# Antibody Fv variants against a Pseudomonas DUF1643 domain-containing protein

The target, a DUF1643 domain-containing protein from Pseudomonas: MTAIISECGTYRYQLTRPGDMHADKGAALFLMLNPSTADATLDDPTIRRCRAFARAWGCNGITVANLYALRATNPADLWKSFDPVGPENDQYLRHLAREHTDVVCAWGANAQAERAEIVTRLLLGAGARLWCLGTTKDGHPRHPLYVRGDHPLLRWPEVTP

The starting Fv, numbered sequentially along each chain: VH: EVQLVQSGAEVKKPGESLKISCKGSGYIFADYFIGWVRQMPGKGLEWMGDILPDRSFIYYSEKFKVQVTISADKSISTAYLQWSSLKASDTAMYYCARSKTDTFGELAYWGQGTLVTVSS VL: DIVMTQTPLSLSVTPGQPASISCRSSQSLDEPGSDIELHWYLQKPGQSPQLLIYEISNRFEGVPDRFSGSGSGTDFTLKISRVEAEDVGVYYCMQKSDDTLTFGQGTKVEIK

Here is the predicted structure of the unmutated complex.
Amino acid sequence: MTAIISECGTYRYQLTRPGDMHADKGAALFLMLNPSTADATLDDPTIRRCRAFARAWGCNGITVANLYALRATNPADLWKSFDPVGPENDQYLRHLAREHTDVVCAWGANAQAERAEIVTRLLLGAGARLWCLGTTKDGHPRHPLYVRGDHPLLRWPEVTP
Amino acid sequence: EVQLVQSGAEVKKPGESLKISCKGSGYIFADYFIGWVRQMPGKGLEWMGDILPDRSFIYYSEKFKVQVTISADKSISTAYLQWSSLKASDTAMYYCARSKTDTFGELAYWGQGTLVTVSS
Amino acid sequence: DIVMTQTPLSLSVTPGQPASISCRSSQSLDEPGSDIELHWYLQKPGQSPQLLIYEISNRFEGVPDRFSGSGSGTDFTLKISRVEAEDVGVYYCMQKSDDTLTFGQGTKVEIK
């Protein structure tokens, strides 16, 4: 398992977890809200849920990226920071979108709409196909802990020909 | 055995603050959502909001989001519901409840309730 | 916001007779490829609510098989095949959709 953390420790741009050696697909890429601050913590409930989805899809582990790279246990602390996104986050997001091609968007209802729109455009511009596990009433991709483990992947947003 | 034990009944005056508690045991407290449910005297059940203690993920019902604060201290396996300034209309029974699984959903395990009475 | 409407609001039942409680949502609870999050609770006099039925038709632990649930879309039903004295209380349906939970207004069941 690996993580890409800024030199100052303030931001986490990427996290990986291994899958089964017998999986026939690559890692599943999840795009979440923001990382936790707990470095010594094993998988938290969110990471366990993402790994379970990836396993059900036949994927070889997960990669996690975020709308906001700021490490914060309480997501409300994002709005107290001068720069919750992080100076390199969009660069990592663009790179991951090109590398994975498919992105599971799952950042939940707490995202700011403007940031979600910017990232959505960035990912589509990088050539990614976007998926979700359903949407909130305001149209945001649901967080993995708010859906059942057998919820199907849905195209998101729906692309008009 | 999953158990939720709530703090005792409260009698308060309008304008006073209050923080009631819900202590969970028999499971990994940080990994499960705790929801708060209000029942006004003689009325039905109203979901107020919930918290996942691991990261303090909090969702409020639109009706309640400016009226109460939901929080948790996972080091002592305790969730809280708090008012900064009580009103007489806050007189109600308040329940905490835990979901059946580690995902947000049905409320399977319930505390005994905390009666809050706010009167002049 | 989804509104859950229960009928009847009150029900008086002779012991041993069946009872049926309806719950209607203001919009469909169907979600493609996922189970419907529609649940039933009983609150006995002076007690906390207890889960009876989860996801339309699954009985929770310790719930007698005289309780059954059914429905889809906007229409859901709880049935008690033979009402017993211990079944007295207020029954609530509850839905989860999006990130919110909504209860019906309740159905009081009494023995006559």
């Amino acid at each position: 398992m690996t993580a890409i953390i800024s030199e100052c420790g303030t931001y986490r741009y990427q996290l990986t977890r291994p899958g089964d050696m017998h999986a026939d697909k690559g890692a599943a890429l999840f795009l979440m809200l923001n990382p936790s601050t707990a470095d010594a913590t094993l998988d938290d409930p969110t990471i366990r849920r993402c790994r379970a989805f990836a396993r059900a899809w036949g994927c070889n582990g997960i990669t996690v990226a975020n709308l906001y790279a700021l490490r914060a246990t309480n997501p409300a602390d994002l709005w107290k920071s001068f720069d919750p996104v992080g100076p390199e986050n969009d660069q990592y997001l663009r790179h991951l979108a090109r590398e994975h091609t498919d992105v599971v968007c799952a950042w939940g209802a707490n995202a700011q709409a403007e940031r979600a729109e910017i990232v959505t455009r960035l990912l589509l511009g990088a050539g990614a196909r976007l998926w979700c596990l359903g949407t909130t009433k305001d149209g945001h991709p649901r967080h993995p802990l708010y859906v059942r483990g057998d919820h199907p992947l849905l195209r998101w947003p729906e692309v008009t020909p | 055995e999953v158990q939720l034990v709530q703090s005792g009944a409260e009698v308060k005056k309008p304008g006073e603050s209050l923080k009631i508690s819900c202590k969970g045991s028999g499971y990994i407290f940080a990994d499960y959502f705790i929801g708060w449910v209000r029942q006004m005297p003689g009325k039905g059940l109203e979901w107020m909001g919930d918290i996942l203690p691991d990261r303090s993920f909090i969702y409020y019902s639109e009706k309640f989001k400016v009226q109460v604060t939901i929080s948790a201290d996972k080091s002592i396996s305790t969730a809280y519901l708090q008012w900064s300034s009580l009103k007489a209309s806050d007189t109600a029974m308040y329940y905490c409840a835990r979901s059946k699984t580690d995902t947000f959903g049905e409320l399977a395990y319930w505390g005994q309730g905390t009666l809050v009475t706010v009167s002049s | 916001d989804i509104v859950m409407t229960q009928t009847p609001l009150s029900l008086s039942v002779t012991p041993g007779q069946p009872a049926s409680i309806s719950c209607r949502s203001s919009q469909s609870l169907d979600e493609p490829g996922s189970d419907i999050e529609l649940h039933w609770y009983l609150q006995k006099p002076g007690q906390s609510p207890q889960l009876l039925i989860y996801e339309i038709s699954n009985r929770f632990e310790g719930v007698p098989d005289r309780f059954s649930g059914s429905g889809s879309g906007t229409d859901f039903t709880l049935k008690i095949s033979r009402v017993e004295a211990e079944d007295v209380g207020v029954y609530y349906c509850m839905q989860k959709s999006d990130d919110t939970l909504t209860f019906g207004q309740g159905t009081k069941v009494e023995i006559k």

Nothing was measured in a lab: the structures were computed, and each effect was judged from the predicted interface.

## Light-chain CDR-L1 and CDR-L3

The first variant made the light-chain change G33L in CDR-L1. The starting design, which served as the initial reference, could not be placed reliably on the target, so the glycine had no contacts to read. The variant ranked lower and was set aside. Its placement was also uncertain, leaving no structural explanation for the loss.

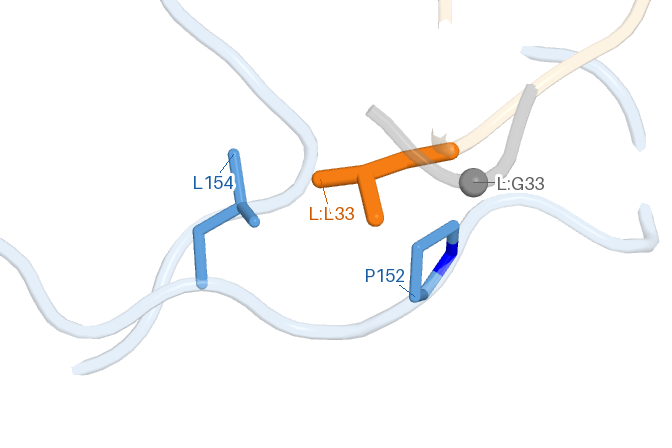
Light-chain G33L is shown with target P152 and L154, with the old residue in gray, the new one in orange and the target's residues in blue. Each close-up shows one of several predicted models, with close polar atoms joined by dashes; the text goes by what most predictions agree on, which may be fewer bonds.

Light-chain D99Y replaced a CDR-L3 aspartate whose partners were likewise unknown. This was a predicted gain, and the variant became the reference. The Fv now took up a defined position, with the tyrosine lying against target A109, T136, R142 and Y146 and hydrogen bonding to the backbone of target H143. The longer side chain probably reached a surface that the short aspartate could not engage well.

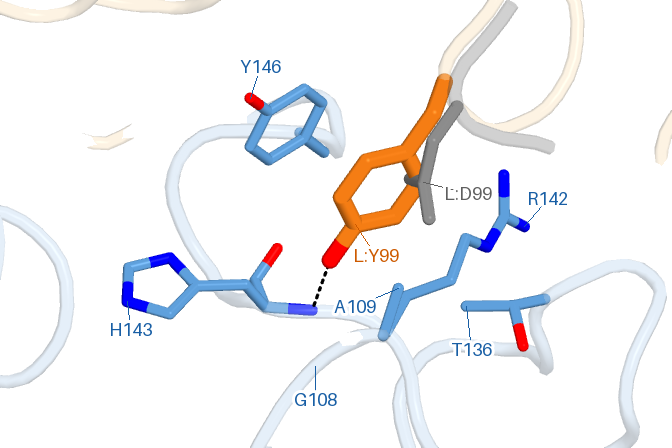
Light-chain D99Y is shown with target G108, A109, T136, R142, H143 and Y146.

Light-chain G33L was then made in the new reference, where the glycine only grazed target D150 and P152. It ranked far lower, and the glycine stayed. The complex no longer had a dependable geometry. Glycine takes little room and allows backbone turns that other residues resist, so leucine may have crowded or reshaped this loop.

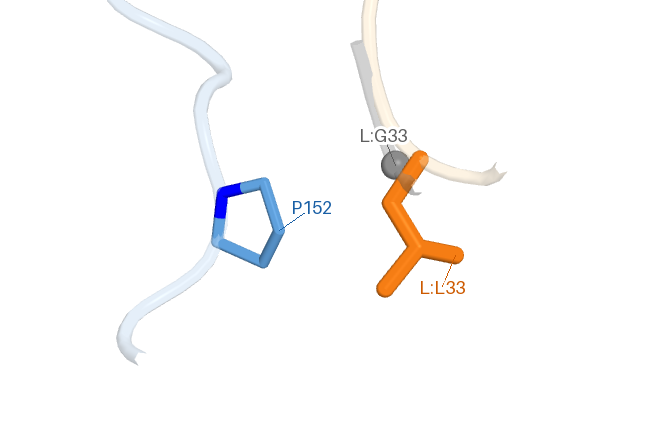
Light-chain G33L is shown with target P152.

## CDR-H2, CDR-L1 and CDR-H3

The next variant combined heavy-chain D54L in CDR-H2 with light-chain I36S in CDR-L1. The aspartate had rested against target P45, close to the like charge of target D44, while the isoleucine had no consistent target contact. The pair ranked higher, and both changes were carried forward.

The leucine lay against target D44 and P45, and the serine just brushed target R148. Elsewhere, heavy-chain D102 gained contact with target P45 and a salt bridge to target R48, and the light-chain G33 backbone formed a hydrogen bond to target H151. Light-chain D35 was no longer near the like charge of target D150. A hydrogen bond from heavy-chain D50 to target Y146 disappeared, as did a salt bridge from light-chain E31 to target R142. Relief of charge repulsion is a plausible reason for the gain, but neither change was made alone, so neither can take the credit.

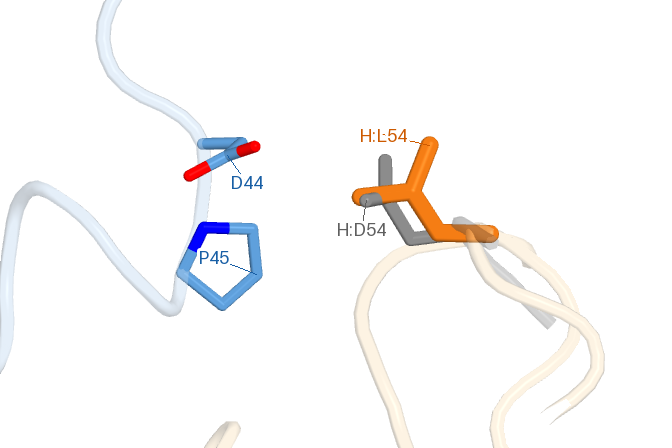
Heavy-chain D54L is shown with target D44 and P45.

Heavy-chain D102F put an aromatic ring in CDR-H3, replacing the aspartate that touched target P45 and paired with target R48. A large predicted loss followed, and the reference was kept. The variant had no reliable placement. Phenylalanine cannot form a salt bridge with arginine, so the missing charge was a likely cause, perhaps along with the added bulk.

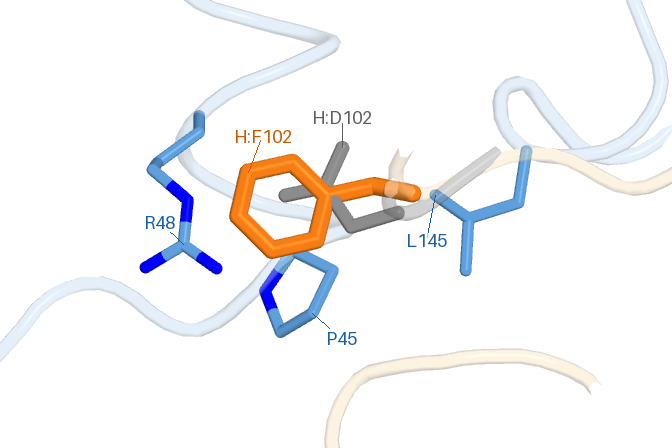
Heavy-chain D102F is laid onto the reference's pose, with target P45, R48 and L145.

One position along, heavy-chain T103E replaced a threonine that sat against target R49 and L145. This variant ranked lower and was dropped. The glutamate did form a salt bridge with target R49, and heavy-chain R55 gained a hydrogen bond to the backbone of target N34. However, the glutamate did not touch target L145, and the light-chain S34 backbone lost its hydrogen bond to target R148. The new ion pair apparently did not repay what it disturbed, perhaps because charged groups must shed water to pair.

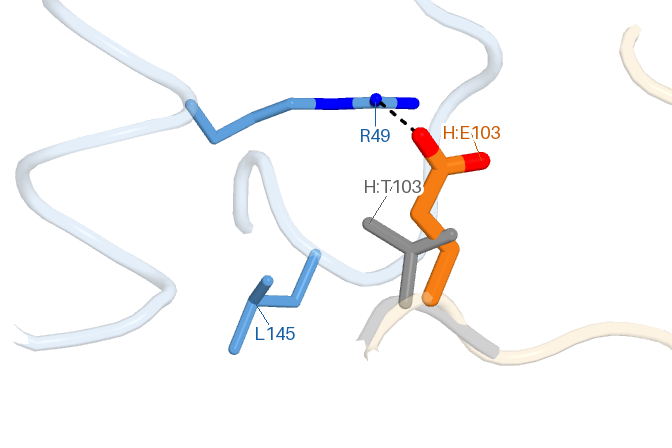
Heavy-chain T103E is shown with target R49 and L145.

## The light-chain loops, CDR-H1 and CDR-H2

Light-chain D35N and Y99S were made together. The aspartate had formed a salt bridge with target R142, touched target V147 and R148, and hydrogen bonded to the latter's backbone. The tyrosine had rested on target T136 and Y146. The result was a large predicted loss, and neither change was kept. No trustworthy complex emerged. Removing the charge beside target R142 or shortening the CDR-L3 side chain could each have been responsible, and this variant could not separate them.

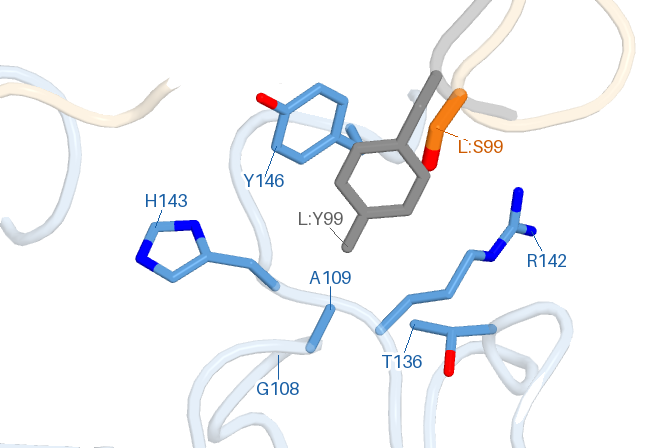
Light-chain Y99S is shown with target G108, A109, T136, R142, H143 and Y146.

In CDR-H1, heavy-chain D31Y replaced another aspartate that touched target P45 and formed a salt bridge with target R48. It ranked far below the reference and was discarded. The Fv's position on the target became uncertain. As with heavy-chain D102F, an aromatic ring had displaced an acid beside target R48, suggesting that this patch favored negative charge from both loops.

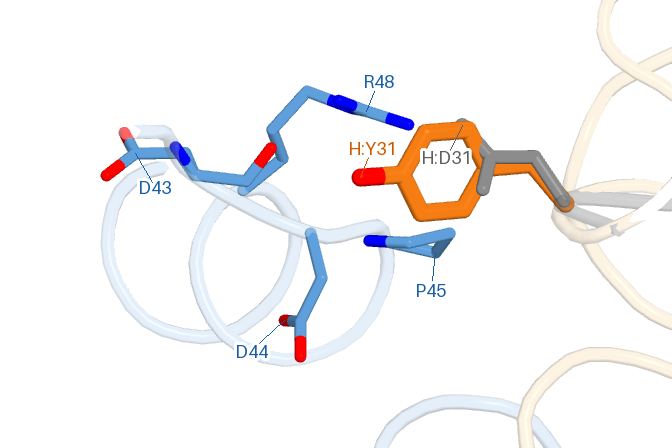
Heavy-chain D31Y is laid onto the reference's pose, with target D43, D44, P45 and R48.

Heavy-chain F33M exchanged a ring lying against target L145 and Y146 for a flexible hydrophobic chain. The predicted loss was large, so the phenylalanine stayed. Methionine touched the same residues, and contacts even appeared elsewhere: heavy-chain Y59 met target A109, while heavy-chain R55 and light-chain Y99 hydrogen bonded to the backbones of target N34 and H143, respectively. The contacts did not explain the result, although a rigid, flat ring may have fitted this hydrophobic surface more closely.

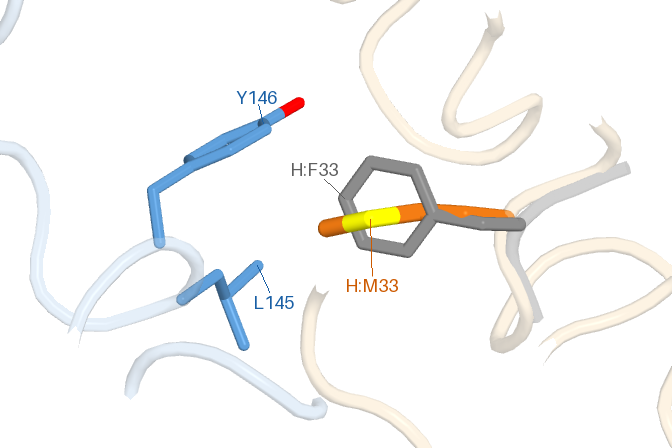
Heavy-chain F33M is shown with target L145 and Y146.

Heavy-chain L52G was paired with light-chain G33D. The leucine had made only glancing contact with target L145, and the glycine's backbone had hydrogen bonded to target H151. The combination ranked far lower, leaving the reference in place. Its geometry was too uncertain for contacts to be read. The loss was consistent with the earlier replacements of light-chain G33, but removing the leucine could also have loosened CDR-H2, so the cause stayed unresolved.

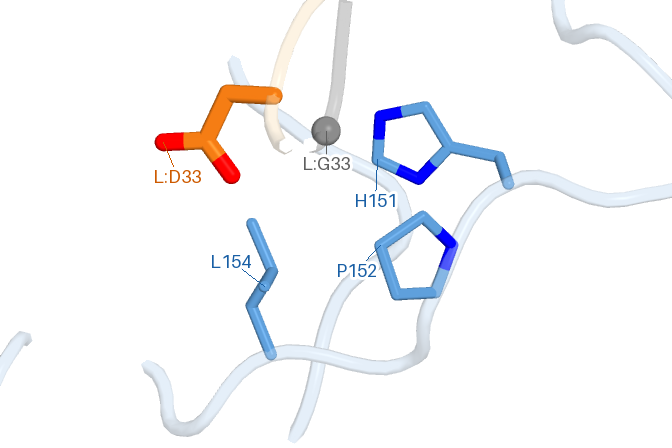
Light-chain G33D is laid onto the reference's pose, with target H151, P152 and L154.

## The heavy-chain loops around target P45

Heavy-chain D102V put a small, branched hydrophobic residue in place of the aspartate that met target P45 and R48. It brought a large predicted loss and was not kept. Again the Fv could not be placed with confidence. Because valine is close to aspartate in size, lost charge seemed a better explanation than bulk for both this result and the phenylalanine one.

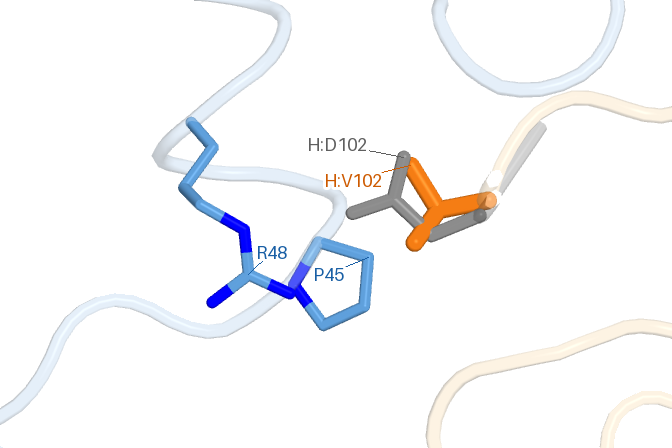
Heavy-chain D102V is laid onto the reference's pose, with target P45 and R48.

Heavy-chain D102E lengthened that same partner of target P45 and R48 by a methylene group. The variant ranked higher and became the reference. Glutamate preserved both the proline contact and the salt bridge, and light-chain Y99 came into contact with target R142. The extra reach may have allowed a more comfortable ion pair, though the unchanged local partners could not establish that.

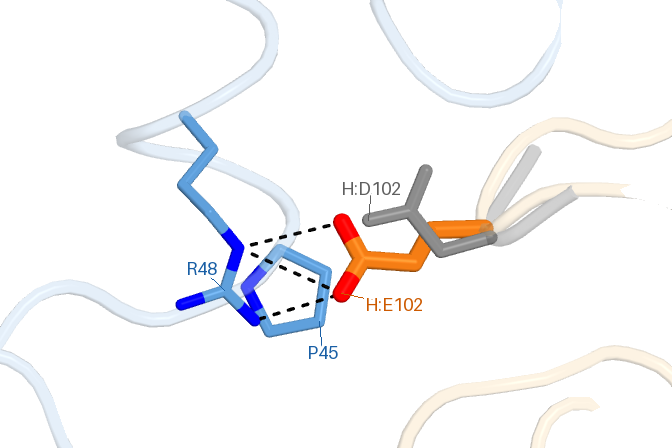
Heavy-chain D102E is shown with target P45 and R48.

Heavy-chain L54I moved the branch point of a side chain that, in this reference, lay against target P45. The ranking was essentially unchanged, and leucine was retained. Isoleucine held the same contact, and heavy-chain S56 met target N74. Meanwhile, heavy-chain R55 lost its packing against target T73, heavy-chain F57 against target Y146, and light-chain Y99 against target R142. Either aliphatic shape seemed adequate beside the proline ring.

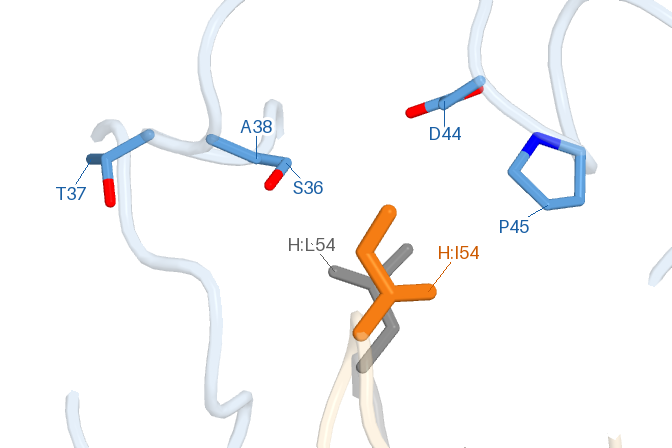
Heavy-chain L54I is shown with target S36, T37, A38, D44 and P45.

## CDR-L3 beside target R142 and Y146

Light-chain Y99E placed an acid where the tyrosine had touched target T136, R142 and Y146. It gave a predicted gain and was carried forward. The glutamate formed a salt bridge with target R142 while still lying against target Y146. The light-chain D98 backbone gained a hydrogen bond to target R142, and heavy-chain T103 lost contact with target L145. Since the original aspartate had ranked below tyrosine, charge alone was an unlikely explanation. Glutamate probably combined charge with sufficient reach, although the two acids were never compared in the same background.

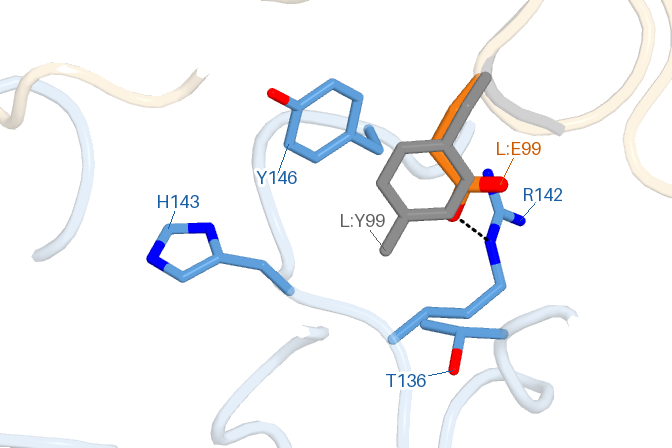
Light-chain Y99E is shown with target T136, R142, H143 and Y146.

## The whole interface

The highest-ranked design overall: VH: EVQLVQSGAEVKKPGESLKISCKGSGYIFADYFIGWVRQMPGKGLEWMGDILPLRSFIYYSEKFKVQVTISADKSISTAYLQWSSLKASDTAMYYCARSKTETFGELAYWGQGTLVTVSS VL: DIVMTQTPLSLSVTPGQPASISCRSSQSLDEPGSDSELHWYLQKPGQSPQLLIYEISNRFEGVPDRFSGSGSGTDFTLKISRVEAEDVGVYYCMQKSDETLTFGQGTKVEIK

It carried heavy-chain D54L and D102E and light-chain I36S and D99E, the last by way of tyrosine. It ranked far higher than the start, and its interface was predicted with confidence.

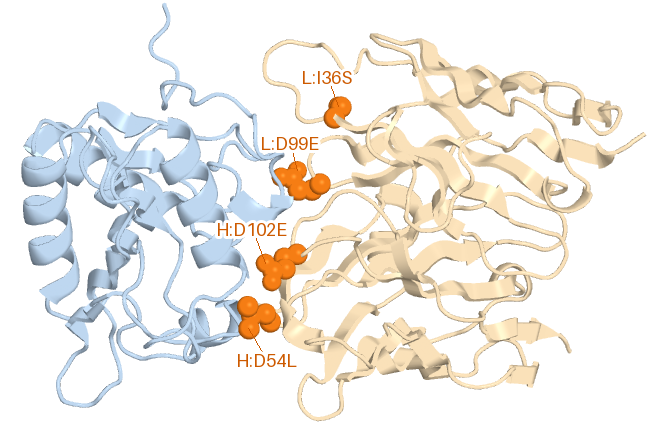
The whole final complex is shown with the target in pale blue, the Fv in pale orange and the side chains that differ from the start as orange spheres.

The predictions favored acidic side chains facing the target's R48 and R142. Target R48 was met by aspartate at heavy-chain 31 and by an acid at heavy-chain 102, preferably glutamate. Target R142 was met by light-chain D35, D98 and E99, with D35 also pairing with target R148. Among these light-chain positions, only 99 was varied alone, and it favored a long side chain, with glutamate ranking highest.

The modelled interface also favored hydrophobic cover: phenylalanine at heavy-chain 33 against target L145 and Y146, and leucine or isoleucine at heavy-chain 54 beside target P45. Heavy-chain F57, Y59 and F104 also surrounded target Y146, but were never varied.

The predictions argued against uncharged replacements for the acids facing target R48, methionine at heavy-chain 33, and a bulky residue in place of light-chain G33. They also favored threonine over glutamate at heavy-chain 103, where an added salt bridge was not enough to make a higher-ranking design.